# Side-chain swaps in an antibody Fv against a FeoA-like protein

The target was the ferrous iron transporter FeoA-like domain-containing protein from Thermococci.

Target sequence: MLKLSDFIPLTMLREGETGVVVDIQSGVNARGKLLSMGITPGVRVRMIKSRKPGPVIIGIGSSKIALGWGIASKIIVRRE

Starting Fv, numbered sequentially along each chain: VH: EVQLQQSGAELVRAGSSVKMSCKASGYTSTNNIANWVKQRPGQGLEWIGYIDTKKGETKYNEKFKGKTTLTVDKSSSTAYMQLRSLTSEDSAVYFCARPRRPQLRALFTYWGQGTTLTVSS VL: DIQMTQTTSSLSASLGDRVTISCRASQDIDGHLNWYQQKPDGTVKLLIYYAAILNSGVPSRFSGSGSGTDYSLTISNLEQEDIATYFCQQVYDVPATFGGGTKLEIK

Here is the predicted structure of the unmutated complex.
């Protein structure tokens, strides 16, 4: 089966899955806030807790970050 | 503002070939994906394939692989679709569509206005 | 190929109504579902991507939902400008197939 793309919104990672950030589809202010949290293209993220709809908790290295669903859905990752 | 401008309507004889174009403007980068979509009345929309406008790499819907050739002129940000051995089944409106970025190739974010092709017997 | 079915080909509703348009995939597509609006003049716009994410500039009265094989587009507070044909598209597997469309008319 040939997938069109492995690039999905962060909110579609299942708990325990990882992805690498490839794009952030939000405005300048939200993108800057995410950058200050260490969320930028090239960063590996791990899905720790996911509620649909609802906030998600992701891991970057040893840090845990909570993101609202709206913001998280605009972060595009390549599923690993 | 991203805009996709497609070439004008075509009236061609069965058995001949046609080449239509889709020119992009408003992108900050020429590196992108151009999708092509066919719309016949009563048949809905069919994805034909895409071309990577930087590398020239293509992916075709197998249904269209012998019918279509996708090419690109990188210098003008223009994608082309050639249809060969035209029949009445090829009469349709053809759209180009592109994502905001090549990594988002599953998202047909921007659409051209469509090119109407009429094949006469 | 993954077949996408929109069983309702035409739908009539009144201004201000809530309308739901359904789309079913022949297999699980894991939320890889886009919605498009095609106006009567032929122009096409992306409304919703990945089942539920609203594209930039699309009014909040549009929403999408669903998972697995069953998906829907909901338009609340229907307006005159919503006269259009609505297509779903799966982007899970190549070829990226479209539903047959649902034409929305206002009484």
């Amino acid at each position: 089966m040939l997938k069109l793309s492995d690039f999905i919104p962060l909110t579609m990672l299942r708990e325990g899955e990882t992805g690498v950030v490839v794009d952030i589809q939000s405005g300048v202010n939200a993108r800057g806030k995410l950058l200050s949290m260490g969320i930028t293209p090239g960063v590996r993220v791990r899905m720790i807790k996911s509620r649909k709809p609802g906030p998600v908790i992701i891991g970057i290295g040893s840090s845990k970050i909570a993101l609202g669903w709206g913001i998280a859905s605009k972060i595009i990752v390549r599923r690993e | 503002e991203v805009q996709l401008q497609q070439s004008g309507a075509e009236l061609v004889r069965a058995g001949s070939s046609v080449k239509m174009s889709c020119k992009a403007s408003g992108y900050t980068s020429t590196n992108n994906i151009a999708n092509w979509v066919k719309q016949r009345p009563g048949q809905g929309l069919e994805w034909i394939g895409y071309i990577d406008t930087k590398k020239g790499e293509t992916k075709y819907n197998e249904k269209f692989k012998g019918k279509t050739t996708l090419t690109v002129d990188k210098s003008s940000s223009t994608a082309y679709m050639q249809l060969r051995s035209l029949t009445s089944e090829d009469s349709a409106v053809y759209f180009c569509a592109r994502p905001r970025r090549p990594q988002l190739r599953a998202l047909f974010t921007y659409w051209g206005q469509g090119t109407t092709l009429t094949v006469s017997s | 190929d993954i077949q996408m079915t929109q069983t309702t080909s035409s739908l009539s509703a009144s201004l201000g109504d809530r309308v739901t348009i359904s789309c079913r995939a022949s297999q699980d597509i894991d939320g890889h579902l886009n919605w498009y609006q095609q106006k009567p003049d032929g122009t096409v716009k992306l409304l919703i991507y990945y089942a539920a994410i609203l594209n930039s500039g699309v009014p909040s009265r549009f929403s999408g939902s669903g998972s697995g094989t069953d998906y829907s587009l909901t338009i609340s507070n229907l307006e005159q400008e919503d006269i259009a044909t609505y297509f779903c598209q799966q982007v899970y597997d190549v070829p990226a197939t479209f539903g047959g469309g649902t034409k929305l008319e206002i009484k």

All structures and binding outcomes were computed rather than measured.

## Light-chain Val94 to leucine

The first step put leucine in place of light-chain Val94, which lay against target Leu4 and shared a backbone hydrogen bond with Leu2. The mutant's predicted binding was enhanced, and it replaced the starting design as the reference.

Leucine kept the Leu4 contact without the hydrogen bond, while heavy-chain Ala106 also reached Leu4 and heavy-chain Arg100 bonded to the target's Ile24 backbone. The longer hydrocarbon probably seated the Fv better around Leu4.

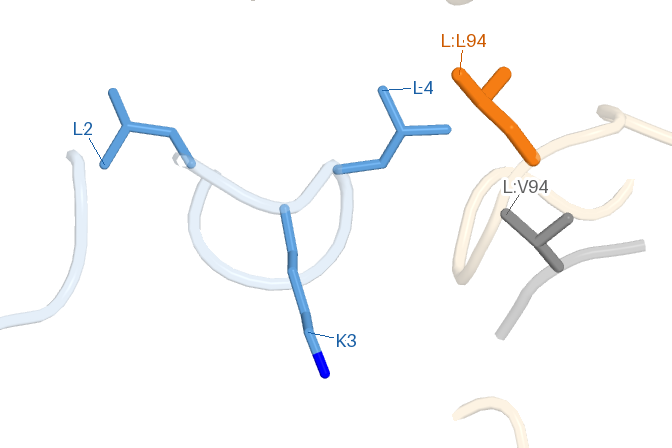
Light-chain Val94 (gray) and its leucine replacement (orange) beside target Leu2, Lys3 and Leu4 (blue). Each close-up shows one of several predicted models, with close polar atoms joined by dashes; the description keeps to bonds found in a majority of the models.

## Light-chain Tyr50 to methionine

Methionine went in place of light-chain Tyr50, which hydrogen-bonded to the target's Phe7 backbone and nestled among Phe7, Ile8, Pro9 and Ile76. Carrying this swap, the modelled complex appeared less stable than the reference.

The Fv shifted, and methionine met target Leu4 and Ser5 instead. A flexible thioether apparently could not replace the flat ring and its hydroxyl.

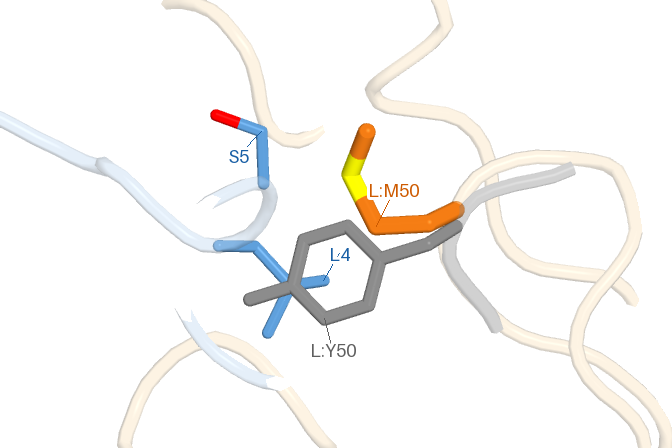
Methionine for light-chain Tyr50 near target Leu4 and Ser5, with the old binder overlaid on the new pose.

## Light-chain Asp93 to isoleucine

Isoleucine was tried in place of light-chain Asp93, which only grazed target Leu4. Predicted affinity was retained, and the reference stood.

In a shifted pose, isoleucine rested on target Met1, but the heavy chain lost contacts with Leu4, Phe7 and Ile24. Gains and losses may have cancelled.

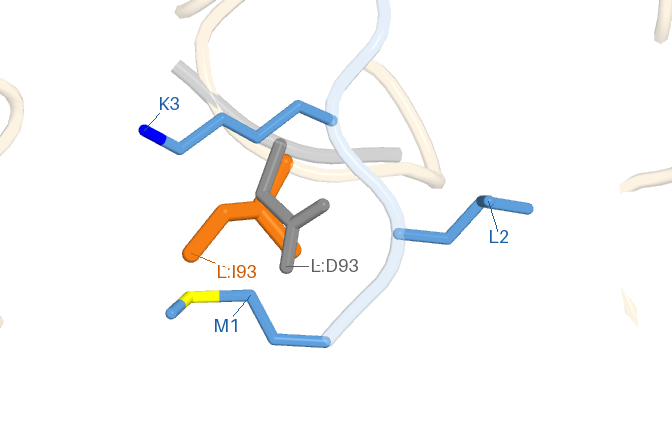
Isoleucine for light-chain Asp93 near target Met1, Leu2 and Lys3, with the old binder overlaid on the new pose.

## Light-chain Tyr50 to glycine and Leu94 to methionine

This step combined glycine in place of light-chain Tyr50, the ring beside target Phe7, with methionine in place of light-chain Leu94, which touched Leu4. When evaluated, the pair hurt predicted binding severely.

No reliable pose emerged. Removing the ring was a plausible cause, although neither swap was tested alone.

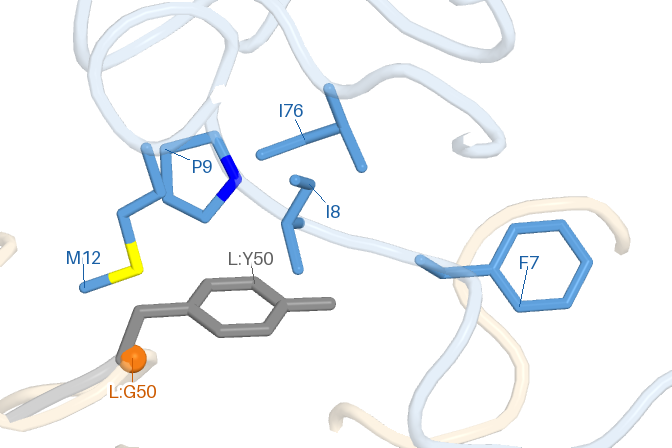
Glycine for light-chain Tyr50, overlaid on the earlier pose, with target Phe7, Ile8, Pro9, Met12 and Ile76.

## Light-chain Ile53 to leucine

Leucine went in place of light-chain Ile53, which sat against target Pro9 and Ser73. If this swap were made, the prediction suggested, binding would be compromised.

Leucine kept both partners, but hydrogen bonds to the target's Ser5 and Ile24 backbones disappeared elsewhere. Moving the side chain's branch point may have disturbed the wider fit.

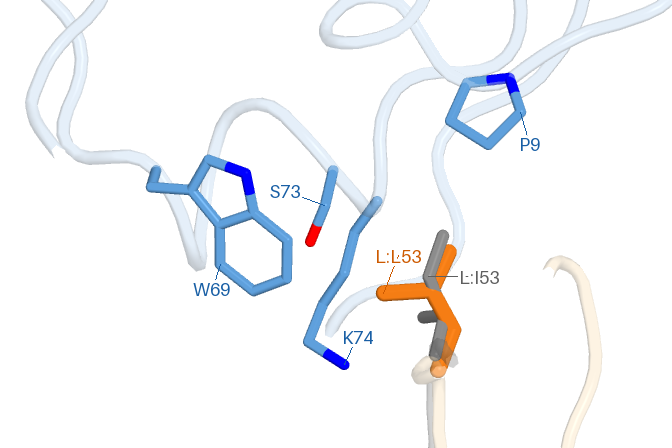
Leucine for light-chain Ile53, with target Pro9, Trp69, Ser73 and Lys74.

## Light-chain His32 to tyrosine

Tyrosine was put in place of light-chain His32, which touched target Ser5 and hydrogen-bonded to its backbone. The swap was strongly unfavorable for predicted binding.

Tyrosine reached target Ile8 and Met12 and bonded to Arg79, but the Fv moved, and heavy-chain Arg100 lost its links to Asp23 and Ile24. Accommodating the larger ring seemingly cost more than its new contacts returned.

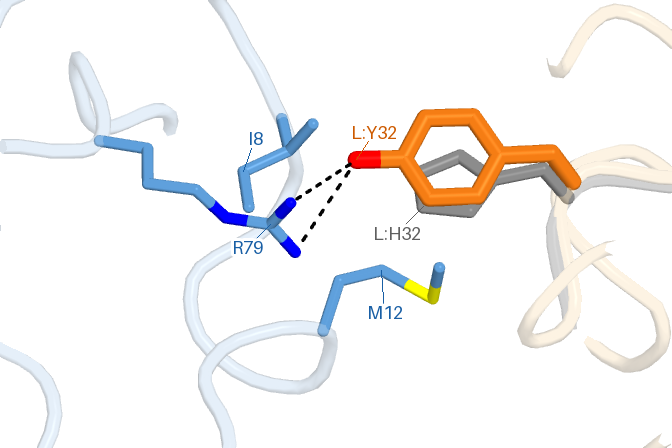
Tyrosine for light-chain His32 near target Ile8, Met12 and Arg79, with the old binder overlaid on the new pose.

## Light-chain Tyr50 to leucine

Leucine was tried in place of light-chain Tyr50, which covered target Phe7, Ile8, Pro9 and Ile76. The mutant's predicted binding was greatly diminished.

The Fv could not be placed with confidence. Together with the methionine result, this suggested that the site needed tyrosine's shape, its hydrogen bond or both, beyond hydrophobicity alone.

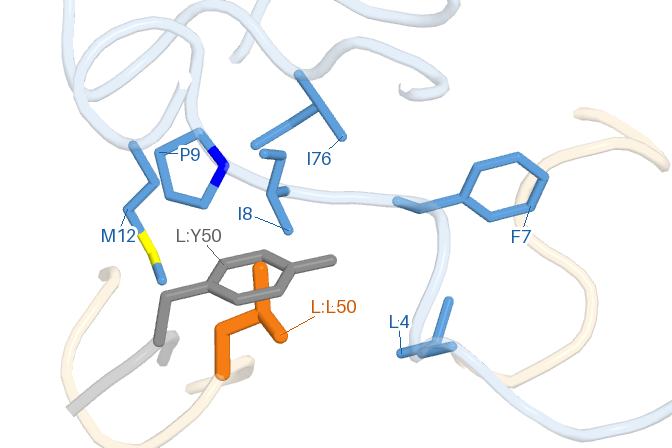
Leucine for light-chain Tyr50, with target Leu4, Phe7, Ile8, Pro9, Met12 and Ile76.

## Heavy-chain Arg105 to glutamine

Glutamine went in place of heavy-chain Arg105, which brushed target Leu4. With glutamine there, the modelled complex appeared less stable than the reference.

Glutamine leaned on target Leu4 and bonded to the Leu2 backbone, while heavy-chain Leu104 and light-chain Tyr50 lost their packing against Phe7. The local gain may have come at the expense of that hydrophobic patch.

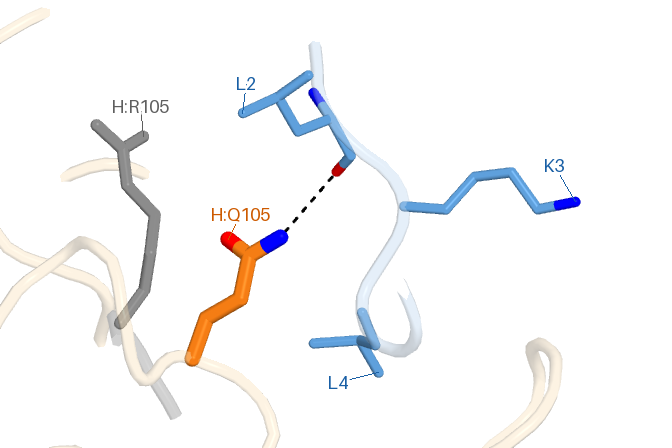
Glutamine for heavy-chain Arg105, with target Leu2, Lys3 and Leu4.

## Heavy-chain Arg100 to tyrosine and light-chain Tyr49 to histidine

Tyrosine in place of heavy-chain Arg100 was paired with histidine in place of light-chain Tyr49. The arginine, though near target Arg31, formed a salt bridge with Asp23 and bonded to the Ile24 backbone; the framework tyrosine touched and hydrogen-bonded to target Gln25. Predicted affinity fell far below that of the reference.

The new tyrosine merely lay against Gln25, and histidine found no steady partner. Losing the polar bonds probably outweighed any relief of charge repulsion, though each swap's share remained unknown.

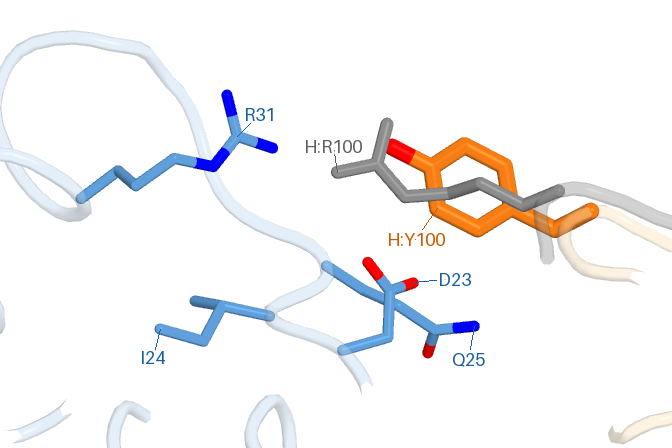
Tyrosine for heavy-chain Arg100, with target Asp23, Ile24, Gln25 and Arg31.

## Light-chain Ile53 to tyrosine

Tyrosine was put in place of light-chain Ile53, the neighbor of target Pro9 and Ser73. On evaluation, the swap badly hurt predicted binding.

No dependable pose was found. Since leucine had also fared worse, the site probably favored isoleucine's compact, beta-branched shape.

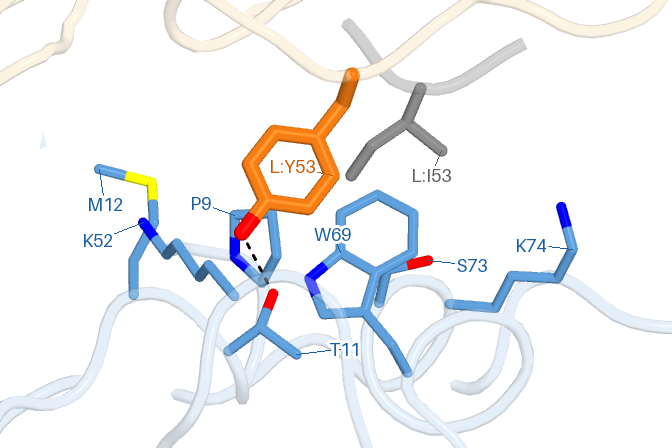
Tyrosine for light-chain Ile53, with target Pro9, Thr11, Met12, Lys52, Trp69, Ser73 and Lys74.

## Heavy-chain Leu104 to isoleucine

Isoleucine went in place of heavy-chain Leu104, which pressed against target Phe7 and Ile76. Were this swap made, binding would be expected to suffer.

Isoleucine kept both contacts and added target Val22, but heavy-chain Arg100 lost its bond to the Ile24 backbone. Branching nearer the main chain may have nudged the CDR-H3 loop that held both binder residues.

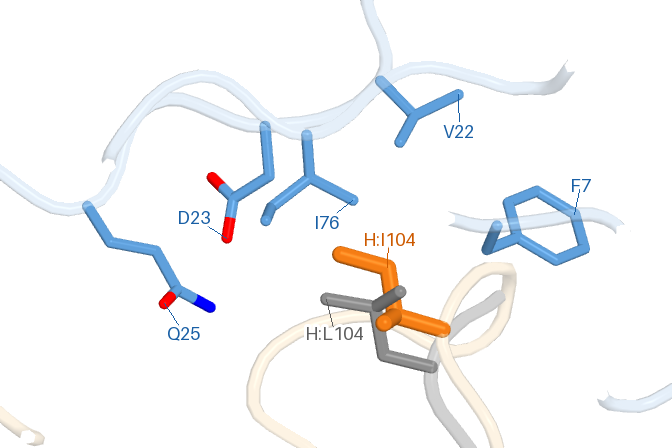
Isoleucine for heavy-chain Leu104, with target Phe7, Val22, Asp23, Gln25 and Ile76.

## Light-chain Ala52 to aspartate and Val91 to serine

This step put aspartate in place of light-chain Ala52, which had no steady contact, and serine in place of light-chain Val91, which skimmed target Leu4 and Ser5. The pair was favorable for predicted binding and joined light-chain Leu94 in the reference.

Aspartate lightly touched target Lys52 and Trp69, serine grazed Leu4, and light-chain His32 gained a bond to the Phe7 backbone. Attraction to Lys52 or the smaller serine could have helped; the step did not separate them.

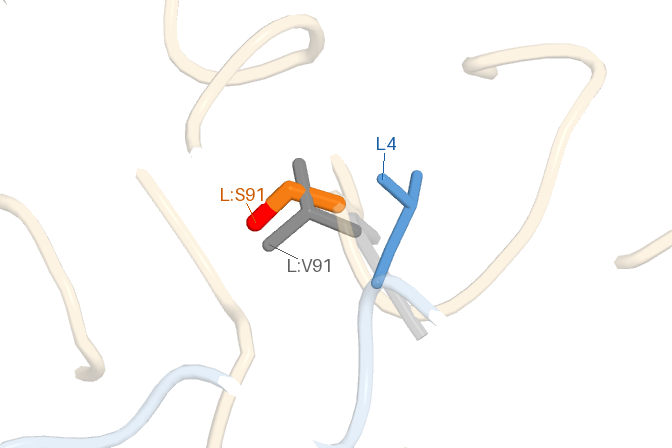
Serine for light-chain Val91, with target Leu4.

## Heavy-chain Glu57 to threonine

Threonine was tried in place of heavy-chain Glu57, a CDR-H2 residue without a steady target partner. The mutant's predicted binding was preserved, and the swap was not carried forward.

Threonine likewise made no lasting contact, suggesting that the position lay outside the interface.

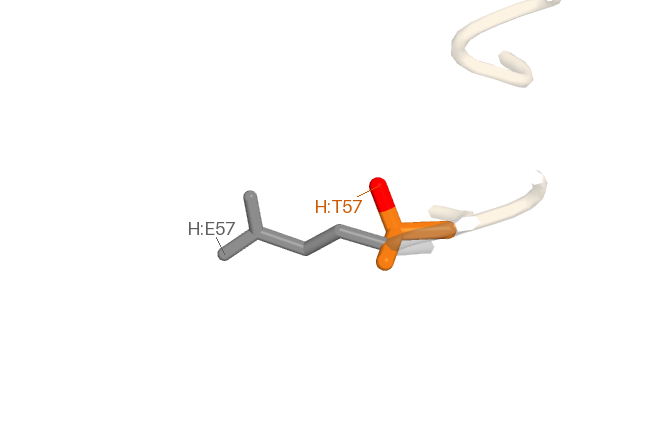
Threonine for heavy-chain Glu57, with no target residue near enough to draw.

## Light-chain His32 to phenylalanine

Phenylalanine went in place of light-chain His32, which by now bonded to the backbones of target Ser5 and Phe7. Carrying it, the modelled complex looked less stable than the reference.

The new ring touched target Ser5, Phe7 and Ile8 but could not make those hydrogen bonds. As with tyrosine, a larger ring seemed a poorer fit than the small, polar imidazole.

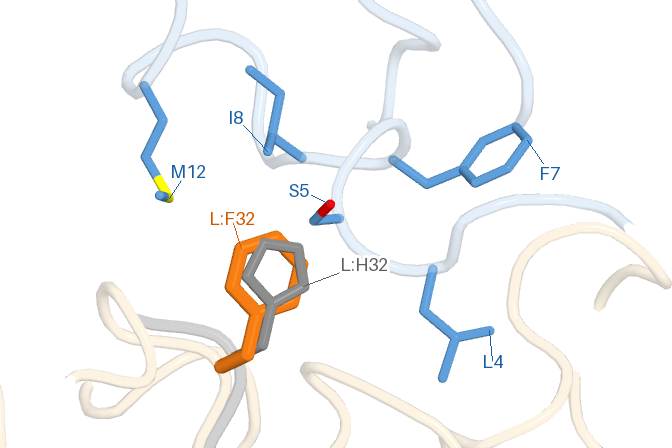
Phenylalanine for light-chain His32, with target Leu4, Ser5, Phe7, Ile8 and Met12.

## Heavy-chain Gln103 to glutamate

Glutamate was put in place of heavy-chain Gln103, which lay across target Phe7 and Val22. Predicted affinity improved, and this variant became the reference.

Glutamate kept the same partners, while heavy-chain Arg101 lost its salt bridge to target Asp23, and hydrogen bonds to the Val22 and Ser5 backbones lapsed. The contacts did not explain the gain, though an acid may have tempered the arginine-rich loop's charge.

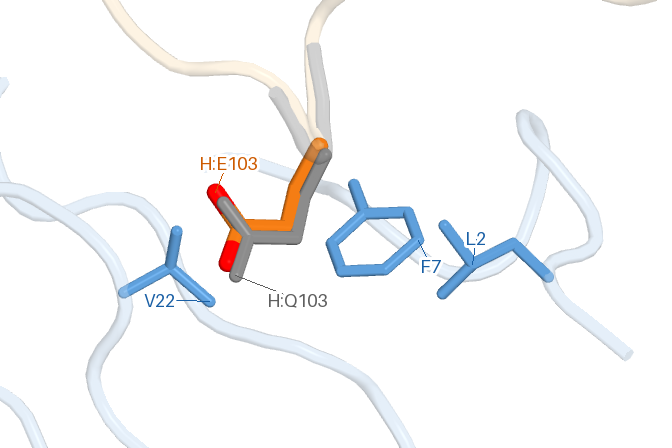
Glutamate for heavy-chain Gln103, with target Leu2, Phe7 and Val22.

## Heavy-chain Arg101 to lysine and Arg105 to tyrosine

Lysine in place of heavy-chain Arg101, which touched target Asp23, accompanied tyrosine in place of heavy-chain Arg105, which now rested on Leu4. The pair was highly unfavorable for predicted binding.

Both contacts survived and tyrosine added a bond to the target's Leu2 backbone, so the contacts left the loss unexplained. It echoed the earlier removal of heavy-chain Arg105, but lysine may also have contributed.

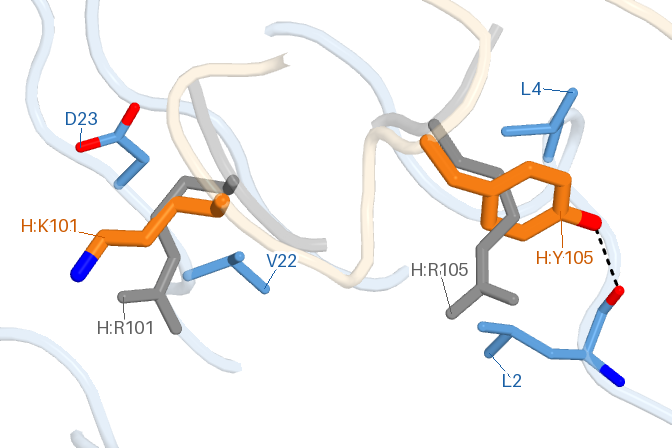
Tyrosine for heavy-chain Arg105 and lysine for heavy-chain Arg101, with target Leu2, Leu4, Val22 and Asp23.

## The resulting design and the target's preferences

The best design carried light-chain Asp52, Ser91 and Leu94 with heavy-chain Glu103. Its predicted binding was far better than the starting design's, and its interface was modelled with moderate confidence.

Final sequence: VH: EVQLQQSGAELVRAGSSVKMSCKASGYTSTNNIANWVKQRPGQGLEWIGYIDTKKGETKYNEKFKGKTTLTVDKSSSTAYMQLRSLTSEDSAVYFCARPRRPELRALFTYWGQGTTLTVSS VL: DIQMTQTTSSLSASLGDRVTISCRASQDIDGHLNWYQQKPDGTVKLLIYYADILNSGVPSRFSGSGSGTDYSLTISNLEQEDIATYFCQQSYDLPATFGGGTKLEIK

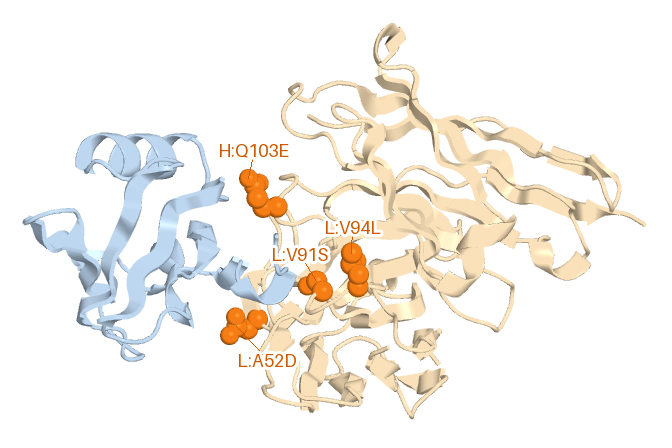
The whole final complex, with the target pale blue, the binder pale orange and the changed side chains as orange spheres.

The predictions favored closely fitted hydrophobic cover for target Phe7, Pro9 and Ile76, supplied by light-chain Tyr50 and Ile53 and heavy-chain Leu104, with light-chain Leu94 against target Leu4. Around these they favored polar partners: heavy-chain Arg100 at target Asp23 and Ile24, light-chain Tyr49 at Gln25, and the small light-chain His32 at Ser5. Acids suited heavy-chain position 103 and, when accompanied by light-chain Ser91, light-chain position 52, which ultimately formed a salt bridge with target Lys52.

The predictions disfavored nonaromatic residues at light-chain position 50, larger rings at light-chain position 32, and variants lacking heavy-chain Arg105. Even exchanging leucine and isoleucine at light-chain position 53 or heavy-chain position 104 was costly, and an added contact seldom made up for disturbing the existing fit.